The target is the ubiquinone biosynthesis protein COQ4 from Bacteroidota, or possibly one domain of it. Its site is largely helical, with hydrophobic patches beside charged side chains and loops. The binder is an 87-residue minibinder with three helices. All structures and binding outcomes here are computed predictions, not assay results.

Target sequence: MKNIRKRIMTYLAHEIALPYFRLMRKGYKFPYTVKQLQRFPDGTVGKELFHFFMNNKLDMLPYYEKHDIKHVVLGYPPTEEGEVSLQCFMLANGRITFPVLFSVMVGLIIMPDKWNVFSKAWKRGRTTHSLKNLDWFGLVPQQLNIVTNKIFQP

Starting binder sequence: KPSLSSRLLSLLMFAAMVEAFVKLLKLKRNGGNSSKAFRYFYRFFDVFDDYADDDDDDDDDDDDDVDKVASLLVSYVIFVDLLDKAA

The predicted pose of the binder on its target:
Amino acid sequence: MKNIRKRIMTYLAHEIALPYFRLMRKGYKFPYTVKQLQRFPDGTVGKELFHFFMNNKLDMLPYYEKHDIKHVVLGYPPTEEGEVSLQCFMLANGRITFPVLFSVMVGLIIMPDKWNVFSKAWKRGRTTHSLKNLDWFGLVPQQLNIVTNKIFQP
Amino acid sequence: KPSLSSRLLSLLMFAAMVEAFVKLLKLKRNGGNSSKAFRYFYRFFDVFDDYADDDDDDDDDDDDDVDKVASLLVSYVIFVDLLDKAA
Repeated sequence: MKNIRKRIMTYLAHEIALPYFRLMRKGYKFPYTVKQLQRFPDGTVGKELFHFFMNNKLDMLPYYEKHDIKHVVLGYPPTEEGEVSLQCFMLANGRITFPVLFSVMVGLIIMPDKWNVFSKAWKRGRTTHSLKNLDWFGLVPQQLNIVTNKIFQP
Repeated sequence: KPSLSSRLLSLLMFAAMVEAFVKLLKLKRNGGNSSKAFRYFYRFFDVFDDYADDDDDDDDDDDDDVDKVASLLVSYVIFVDLLDKAA
């Protein structure tokens, strides 16, 4: 009885909550649907973002798009160490906020064997020009190699 | 200056951070598959961080804040469900 009830609630959460969440894209800052991302030319940030969602079986969720663009542009995979590396990069780049600090701390505690990986990401962020004012959504139609050359060029 | 809805969101996010941290530690300790849960954890808190930056605006457009809170609450329910499945 409990297992059947739990299965029904889990099914409803995934089949109702996820479709409802996808429908909440009206009025959001991100102007593209997944279909529109698919239509971008090869090599653009938008096309690579589409591949990122498909290859990793991730739904495009309202307000999550900027985080997912950071994965594509900064080149950190959506793995445990890749997520922590992304935050280490942003922390060193100047995004000093409690959520970033907490996320880095969690990563350091949980994965002490990966501290050299996180140190590399931190150093990379420290030597990259500040991305504070970067228009992440405006990168979508641009060629990824041009974007990364501009961001990481001294 | 942050609005009342933004302060409430910050408190909810702090509680979510603590709960998620404890659940992630349990998954790692018990040898469960934590990869997907870990990924949603970091996606979720990056959204909160972006929202906190927008709270420095003196903008009176609170309808966008309500939509953000609703989106984050729905996302939180999905996130908790994924953590439970990974356990």

The first round puts asparagine in place of Phe38 and glutamate in place of Asp54. Judged against the starting design, the pair confers diminished predicted binding. Binder Phe38, on helix 2, lies against target Glu80, Val84, Ile110 and Met111, while loop residue Asp54 pairs with target Lys29. The variant cannot be placed reliably. Glutamate keeps the charge, so losing the ring is the likelier cause, though neither mutation is isolated.

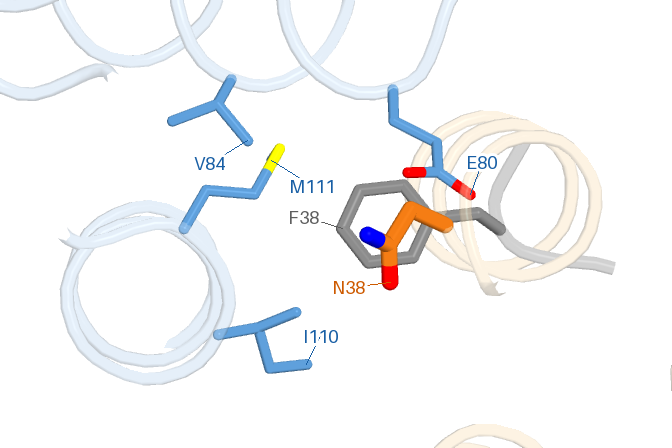
Asparagine in place of Phe38, overlaid on the earlier pose by target Glu80, Val84, Ile110 and Met111, with the old side chain gray, the new orange and the target blue. Throughout, dashed lines are the polar contacts of just the one model drawn; the text goes by what most predictions agree on, which may be fewer bonds.

What valine in place of Met17 does to predicted binding is reduce it. Methionine reaches from helix 1 to target Phe98 and Phe102, whereas the variant has no dependable pose. Short, branched valine probably cannot span that distance.

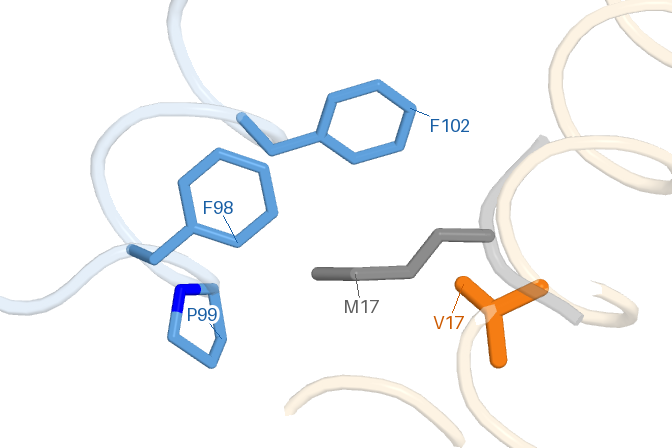
Valine in place of Met17, overlaid near target Phe98, Pro99 and Phe102.

With glutamine in place of Ser34, affinity will probably decrease. This helix 2 serine hydrogen-bonds to target Glu80, and the variant's position is uncertain. Glutamine can also donate a hydrogen bond but may be too long here.

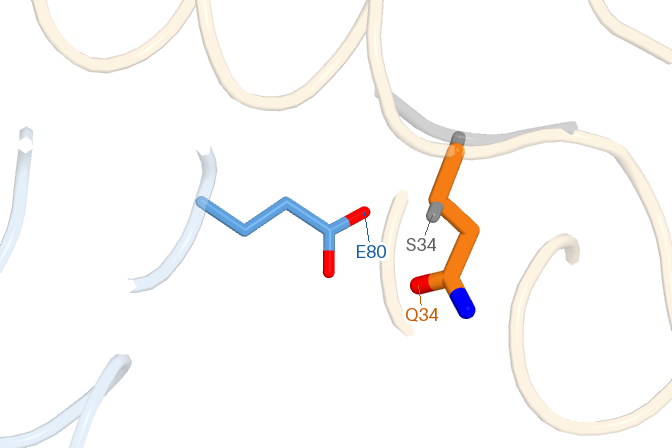
Glutamine in place of Ser34, overlaid beside target Glu80.

Judged against the best design so far, still the original, asparagine in place of Asp81 confers essentially no change in predicted binding and is not kept. The helix 3 aspartate only grazes target Thr10 and asparagine finds no lasting partner, suggesting that this charge matters little.

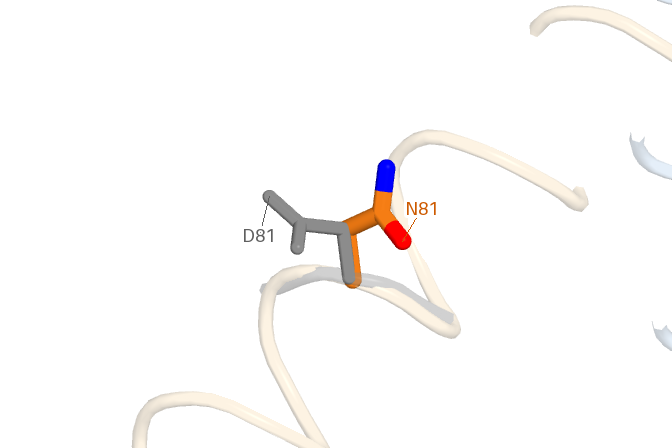
Asparagine in place of Asp81, with no target residue close enough to draw.

The next round puts arginine in place of Phe21, glycine in place of Arg39, phenylalanine in place of Tyr40 and aspartate in place of Ala70. Together they reduce predicted binding and leave the pose unresolved. Binder Phe21, on helix 1, covers target Phe102 and Val106, a greasy surface ill suited to a charge. On helix 2, Arg39 meets target Leu58 and Pro78, and Tyr40 also meets Leu58; Ala70 has no steady partner. Several losses could contribute.

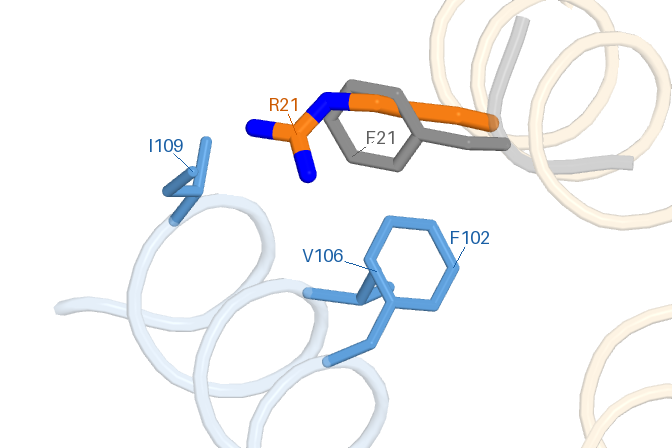
Arginine in place of Phe21, overlaid near target Phe102, Val106 and Ile109.

With valine in place of Leu25, methionine in place of Phe41, histidine in place of Phe45 and valine in place of Ile78, affinity will probably fall. Binder Leu25 rests on target Ile110 and Phe45 on target Phe102, while Phe41 is marginal and Ile78 makes no lasting contact. No clear pose emerges, perhaps because smaller or more polar residues cover the hydrophobic patch less well.

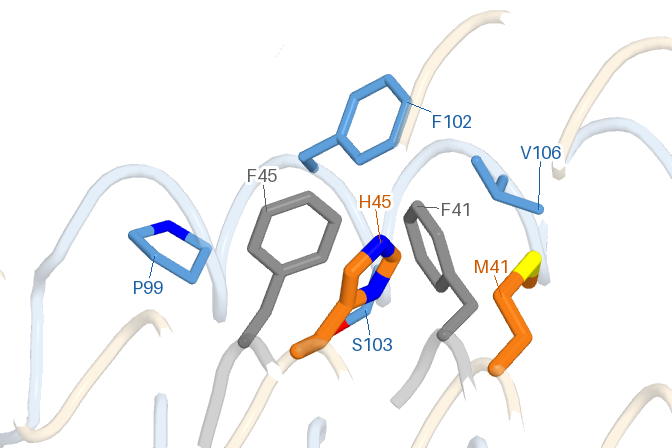
Histidine in place of Phe45 and methionine in place of Phe41, near target Pro99, Phe102, Ser103 and Val106.

Glutamate in place of Lys28, asparagine in place of Asp67, histidine in place of Lys68 and leucine in place of Lys85 jointly confer diminished predicted binding, with no trustworthy pose. Binder Lys28, on helix 1, forms a salt bridge with target Glu80, so reversing its charge could create repulsion. The other positions, on helix 3, have little or no contact, but their share is unknown.

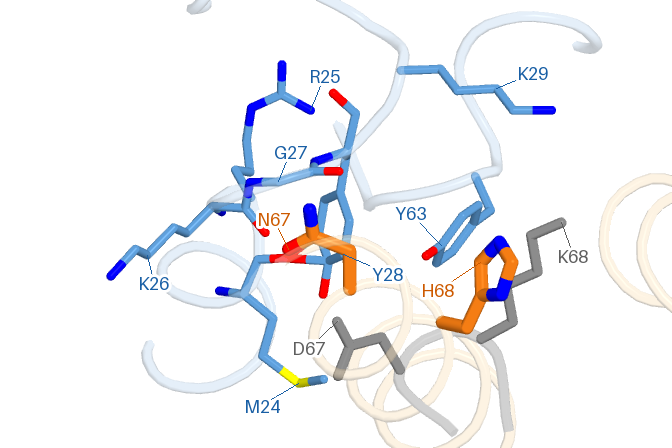
Asparagine in place of Asp67 and histidine in place of Lys68, overlaid near target Met24 to Lys29 and Tyr63.

What leucine in place of Phe48 does to predicted binding is improve it, and this variant becomes the best design so far. Both side chains sit on target Pro99 from helix 2. Binder Phe44 now meets target Tyr64 and binder Asp49 meets target Val100, although hydrogen bonds from binder Ser34 and Ser75 lapse. The smaller hydrophobe may let the helix seat better.

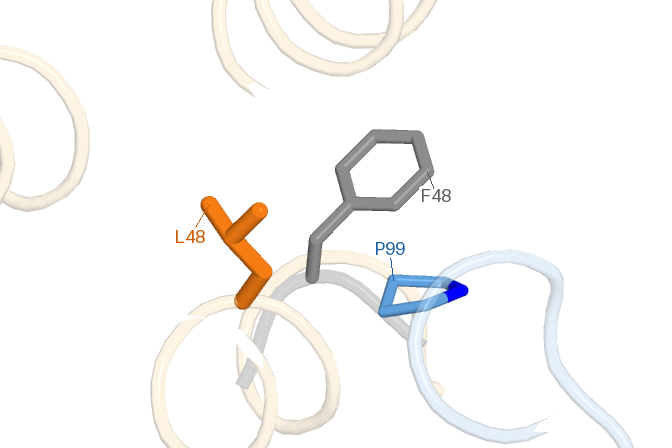
Leucine in place of Phe48, beside target Pro99.

With lysine in place of Asp67, affinity will probably decrease. In the current design, this helix 3 aspartate hydrogen-bonds to target Tyr20 and pairs with target Lys26. Lysine trades both for contact with target Met24, including a bond to its backbone. The positive neighbourhood seems to prefer an acid.

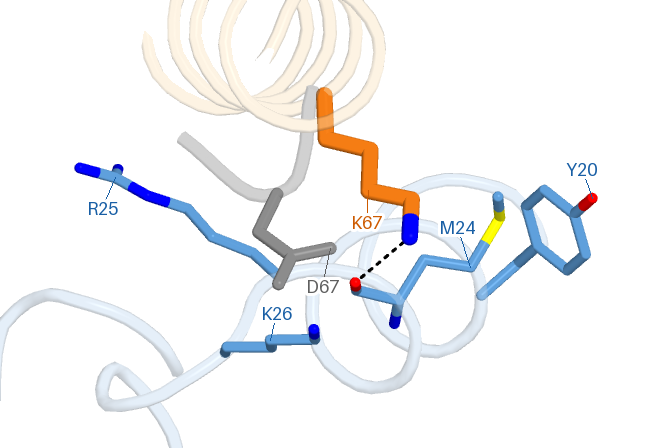
Lysine in place of Asp67, near target Tyr20, Met24, Arg25 and Lys26.

Judged against the best design so far, phenylalanine in place of Met17, leucine in place of Phe38, histidine in place of Asp46 and arginine in place of Leu48 confer greatly diminished predicted binding. The variant has no credible placement. Binder Asp46, on helix 2, bonds to target His67, Gln87 and Lys70, and histidine lacks its negative charge. Arginine brings a charge to target Pro99, while the other mutations reshape hydrophobic contacts. Their effects cannot be separated.

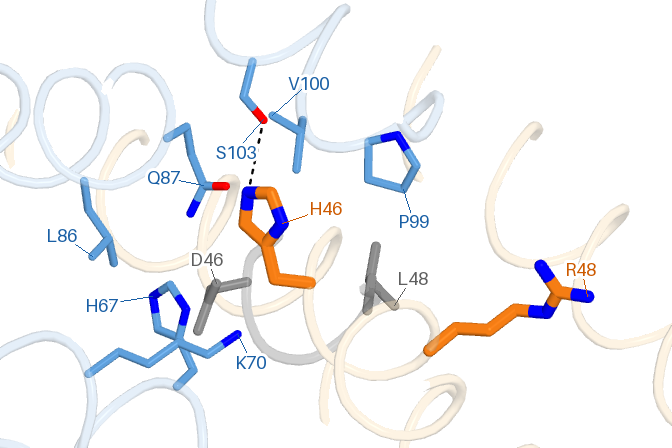
Histidine in place of Asp46 and arginine in place of Leu48, near target His67, Lys70, Gln87 and Pro99.

What lysine in place of Ser35 does to predicted binding is improve it, so it is carried forward. Either residue on helix 2 only brushes target Glu80, though binder Arg39 gains contact with target Leu58. Attraction to the glutamate is plausible, but no salt bridge appears to confirm it.

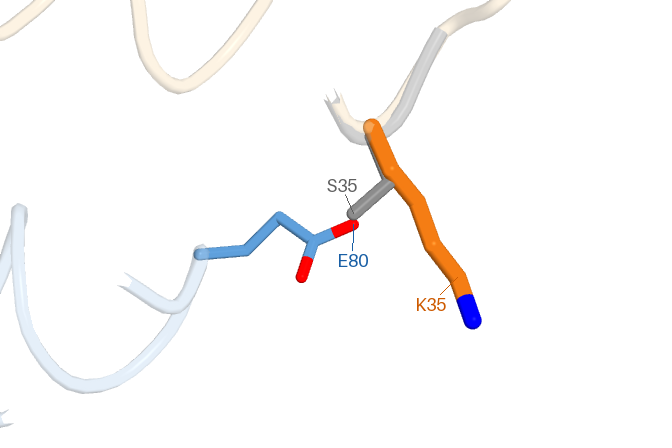
Lysine in place of Ser35, near target Glu80.

With glutamine in place of Phe44, affinity will probably drop sharply. The helix 2 ring lies against target Tyr64, and without it the pose is undetermined. A polar amide is presumably a poor substitute for that aromatic surface.

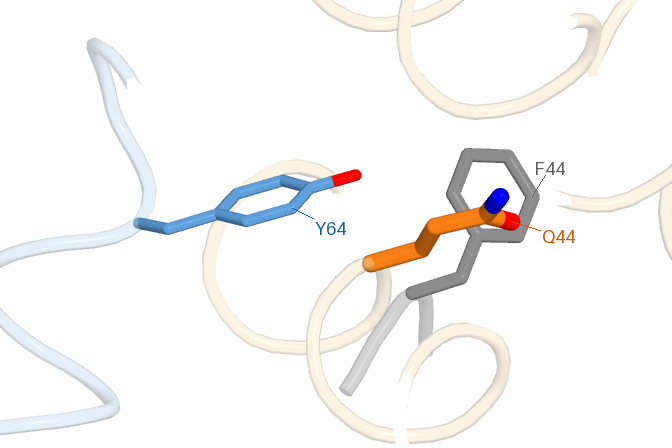
Glutamine in place of Phe44, beside target Tyr64.

Serine in place of Asp53 and tyrosine in place of Phe79 together confer improved predicted binding, and both are kept. In the binder's loop, serine exchanges a salt bridge with target Arg95 for a hydrogen bond. Position 79 remains at the fringe of target Tyr64, while helix 3 gains contacts with target Lys6 and shifts those with target Met9. These contacts do not clearly explain the gain.

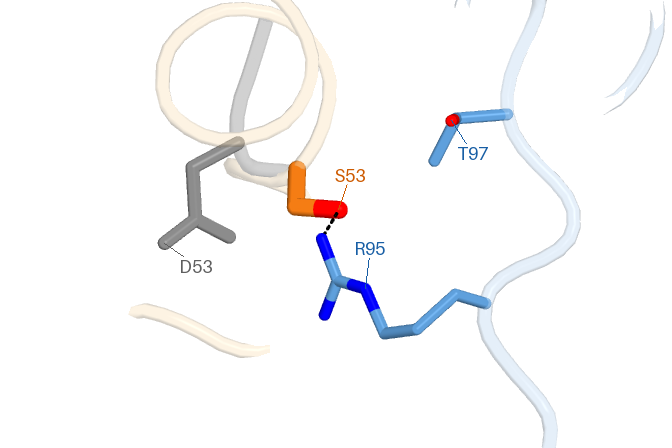
Serine in place of Asp53, near target Arg95 and Thr97.

What phenylalanine in place of Arg39 and tryptophan in place of Tyr76 do to predicted binding is reduce it. The arginine touches target Pro78, and the new ring adds target Phe52, Leu58 and Glu83. On helix 3, tryptophan loses the tyrosine's contact with target Met9. That loss, or removing a positive charge near acidic target residues, may outweigh the extra packing.

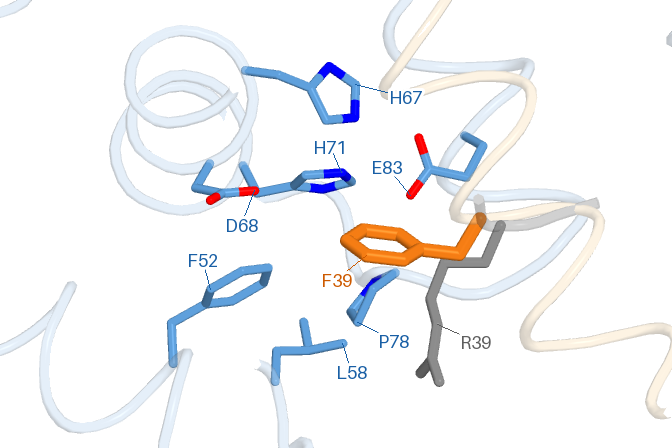
Phenylalanine in place of Arg39, near target Phe52, Leu58, Asp68, Pro78 and Glu83.

With glycine in place of Arg43, affinity will probably increase, and the mutation is retained. This helix 2 arginine lies against target Tyr64 and His67 and pairs with target Asp68, whereas glycine hardly reaches the surface. The binder shifts, bringing its Arg39 to target Leu58 and the backbone of target Asp59, and restoring the bond from its Ser34 to target Glu80. Removing bulk apparently permits a better fit, even at the cost of a salt bridge.

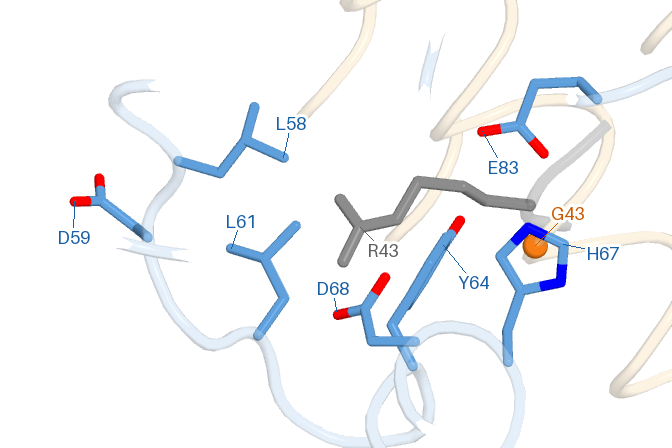
Glycine in place of Arg43, near target Leu58, Asp59, Tyr64, His67 and Asp68.

Judged against that glycine variant, alanine in place of Leu11, valine in place of Ala52, isoleucine in place of Val69 and aspartate in place of Ser75 confer improved predicted binding, and all are kept. At the end of helix 2, Val52 keeps contact with target Thr97, leaves target Pro99 and gains a backbone hydrogen bond with target Arg95. On helix 3, the previously unengaged position 75 now pairs with target Arg25. Positions 11 and 69 stay out of steady contact. The new polar links may help, but neither is tested alone.

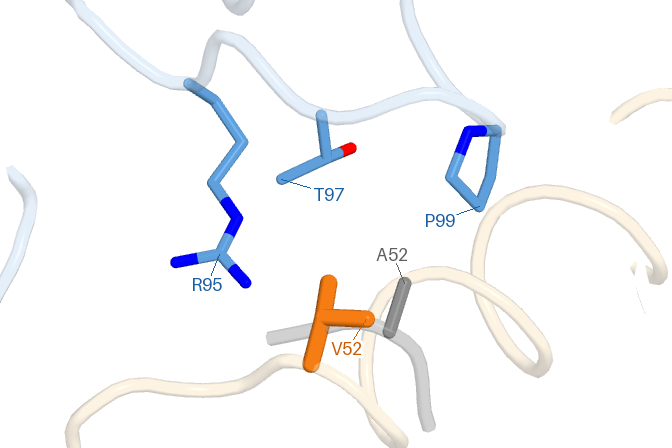
Valine in place of Ala52, near target Arg95, Thr97 and Pro99.

What isoleucine in place of Val18, lysine in place of Arg39, isoleucine in place of Gly43 and leucine in place of Phe44 do to predicted binding is reduce it greatly. Binder position 18 still meets target Phe102. Lysine keeps the arginine's salt bridge, now with target Asp68, but loses target Leu61 and the Asp59 backbone. Isoleucine fills the space by target Tyr64 and His67, and Leu44 loses contact with that tyrosine. Renewed crowding and loss of the ring both fit earlier rounds, though neither is isolated here.

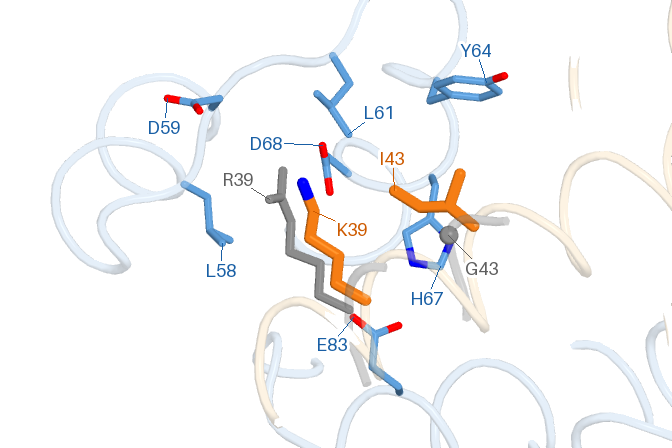
Lysine in place of Arg39 and isoleucine in place of Gly43, near target Leu58, Asp59, Leu61, Tyr64, His67 and Asp68.

The best design overall comes from the sixteenth round, carrying Ala11, Lys35, Gly43, Leu48, Val52, Ser53, Ile69, Asp75 and Tyr79. It is predicted to bind far better than the start, with a confidently modelled interface.

Final binder sequence: KPSLSSRLLSALMFAAMVEAFVKLLKLKRNGGNSKKAFRYFYGFFDVLDDYVSDDDDDDDDDDDDVDKIASLLVDYVIYVDLLDKAA

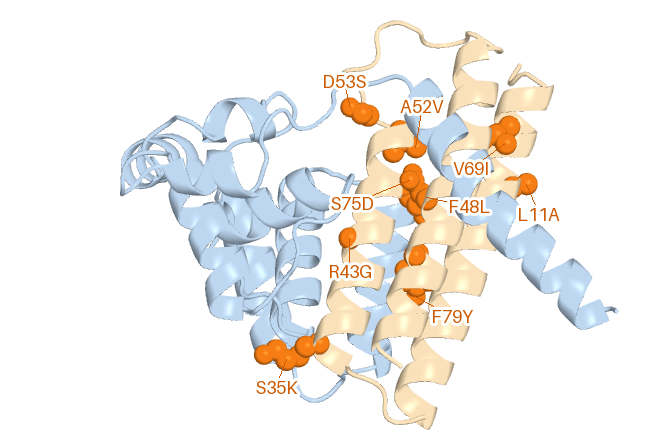
The final complex, with the target pale blue, the binder pale orange and side chains that differ from the start as orange spheres.

The predictions favor hydrophobic cover for the target surface running from Phe98 to Ile110, supplied by binder Met17, Phe21, Leu25, Phe38, Phe45 and Leu48. Binder Tyr42, never varied, also bonds to the backbone of target Ser103 and Gly107. Beside target Tyr64, they favor phenylalanine at binder position 44 and glycine at 43.

Around that core, the favored design matches polar partners: binder Ser34 with target Glu80 and binder Arg39 with target Asp68, with lysine at binder position 35 nearby. Binder aspartates 46, 49, 50, 67 and 75 meet target Lys70, Arg95, Lys66, Lys26 and Arg25, respectively. Single mutations argue against valine at binder position 17, glutamine at 34 or 44, lysine at 67 and the bulk of arginine at 43. Combined mutations suggest, less firmly, avoiding charges on the hydrophobic patch and an acid facing target Glu80.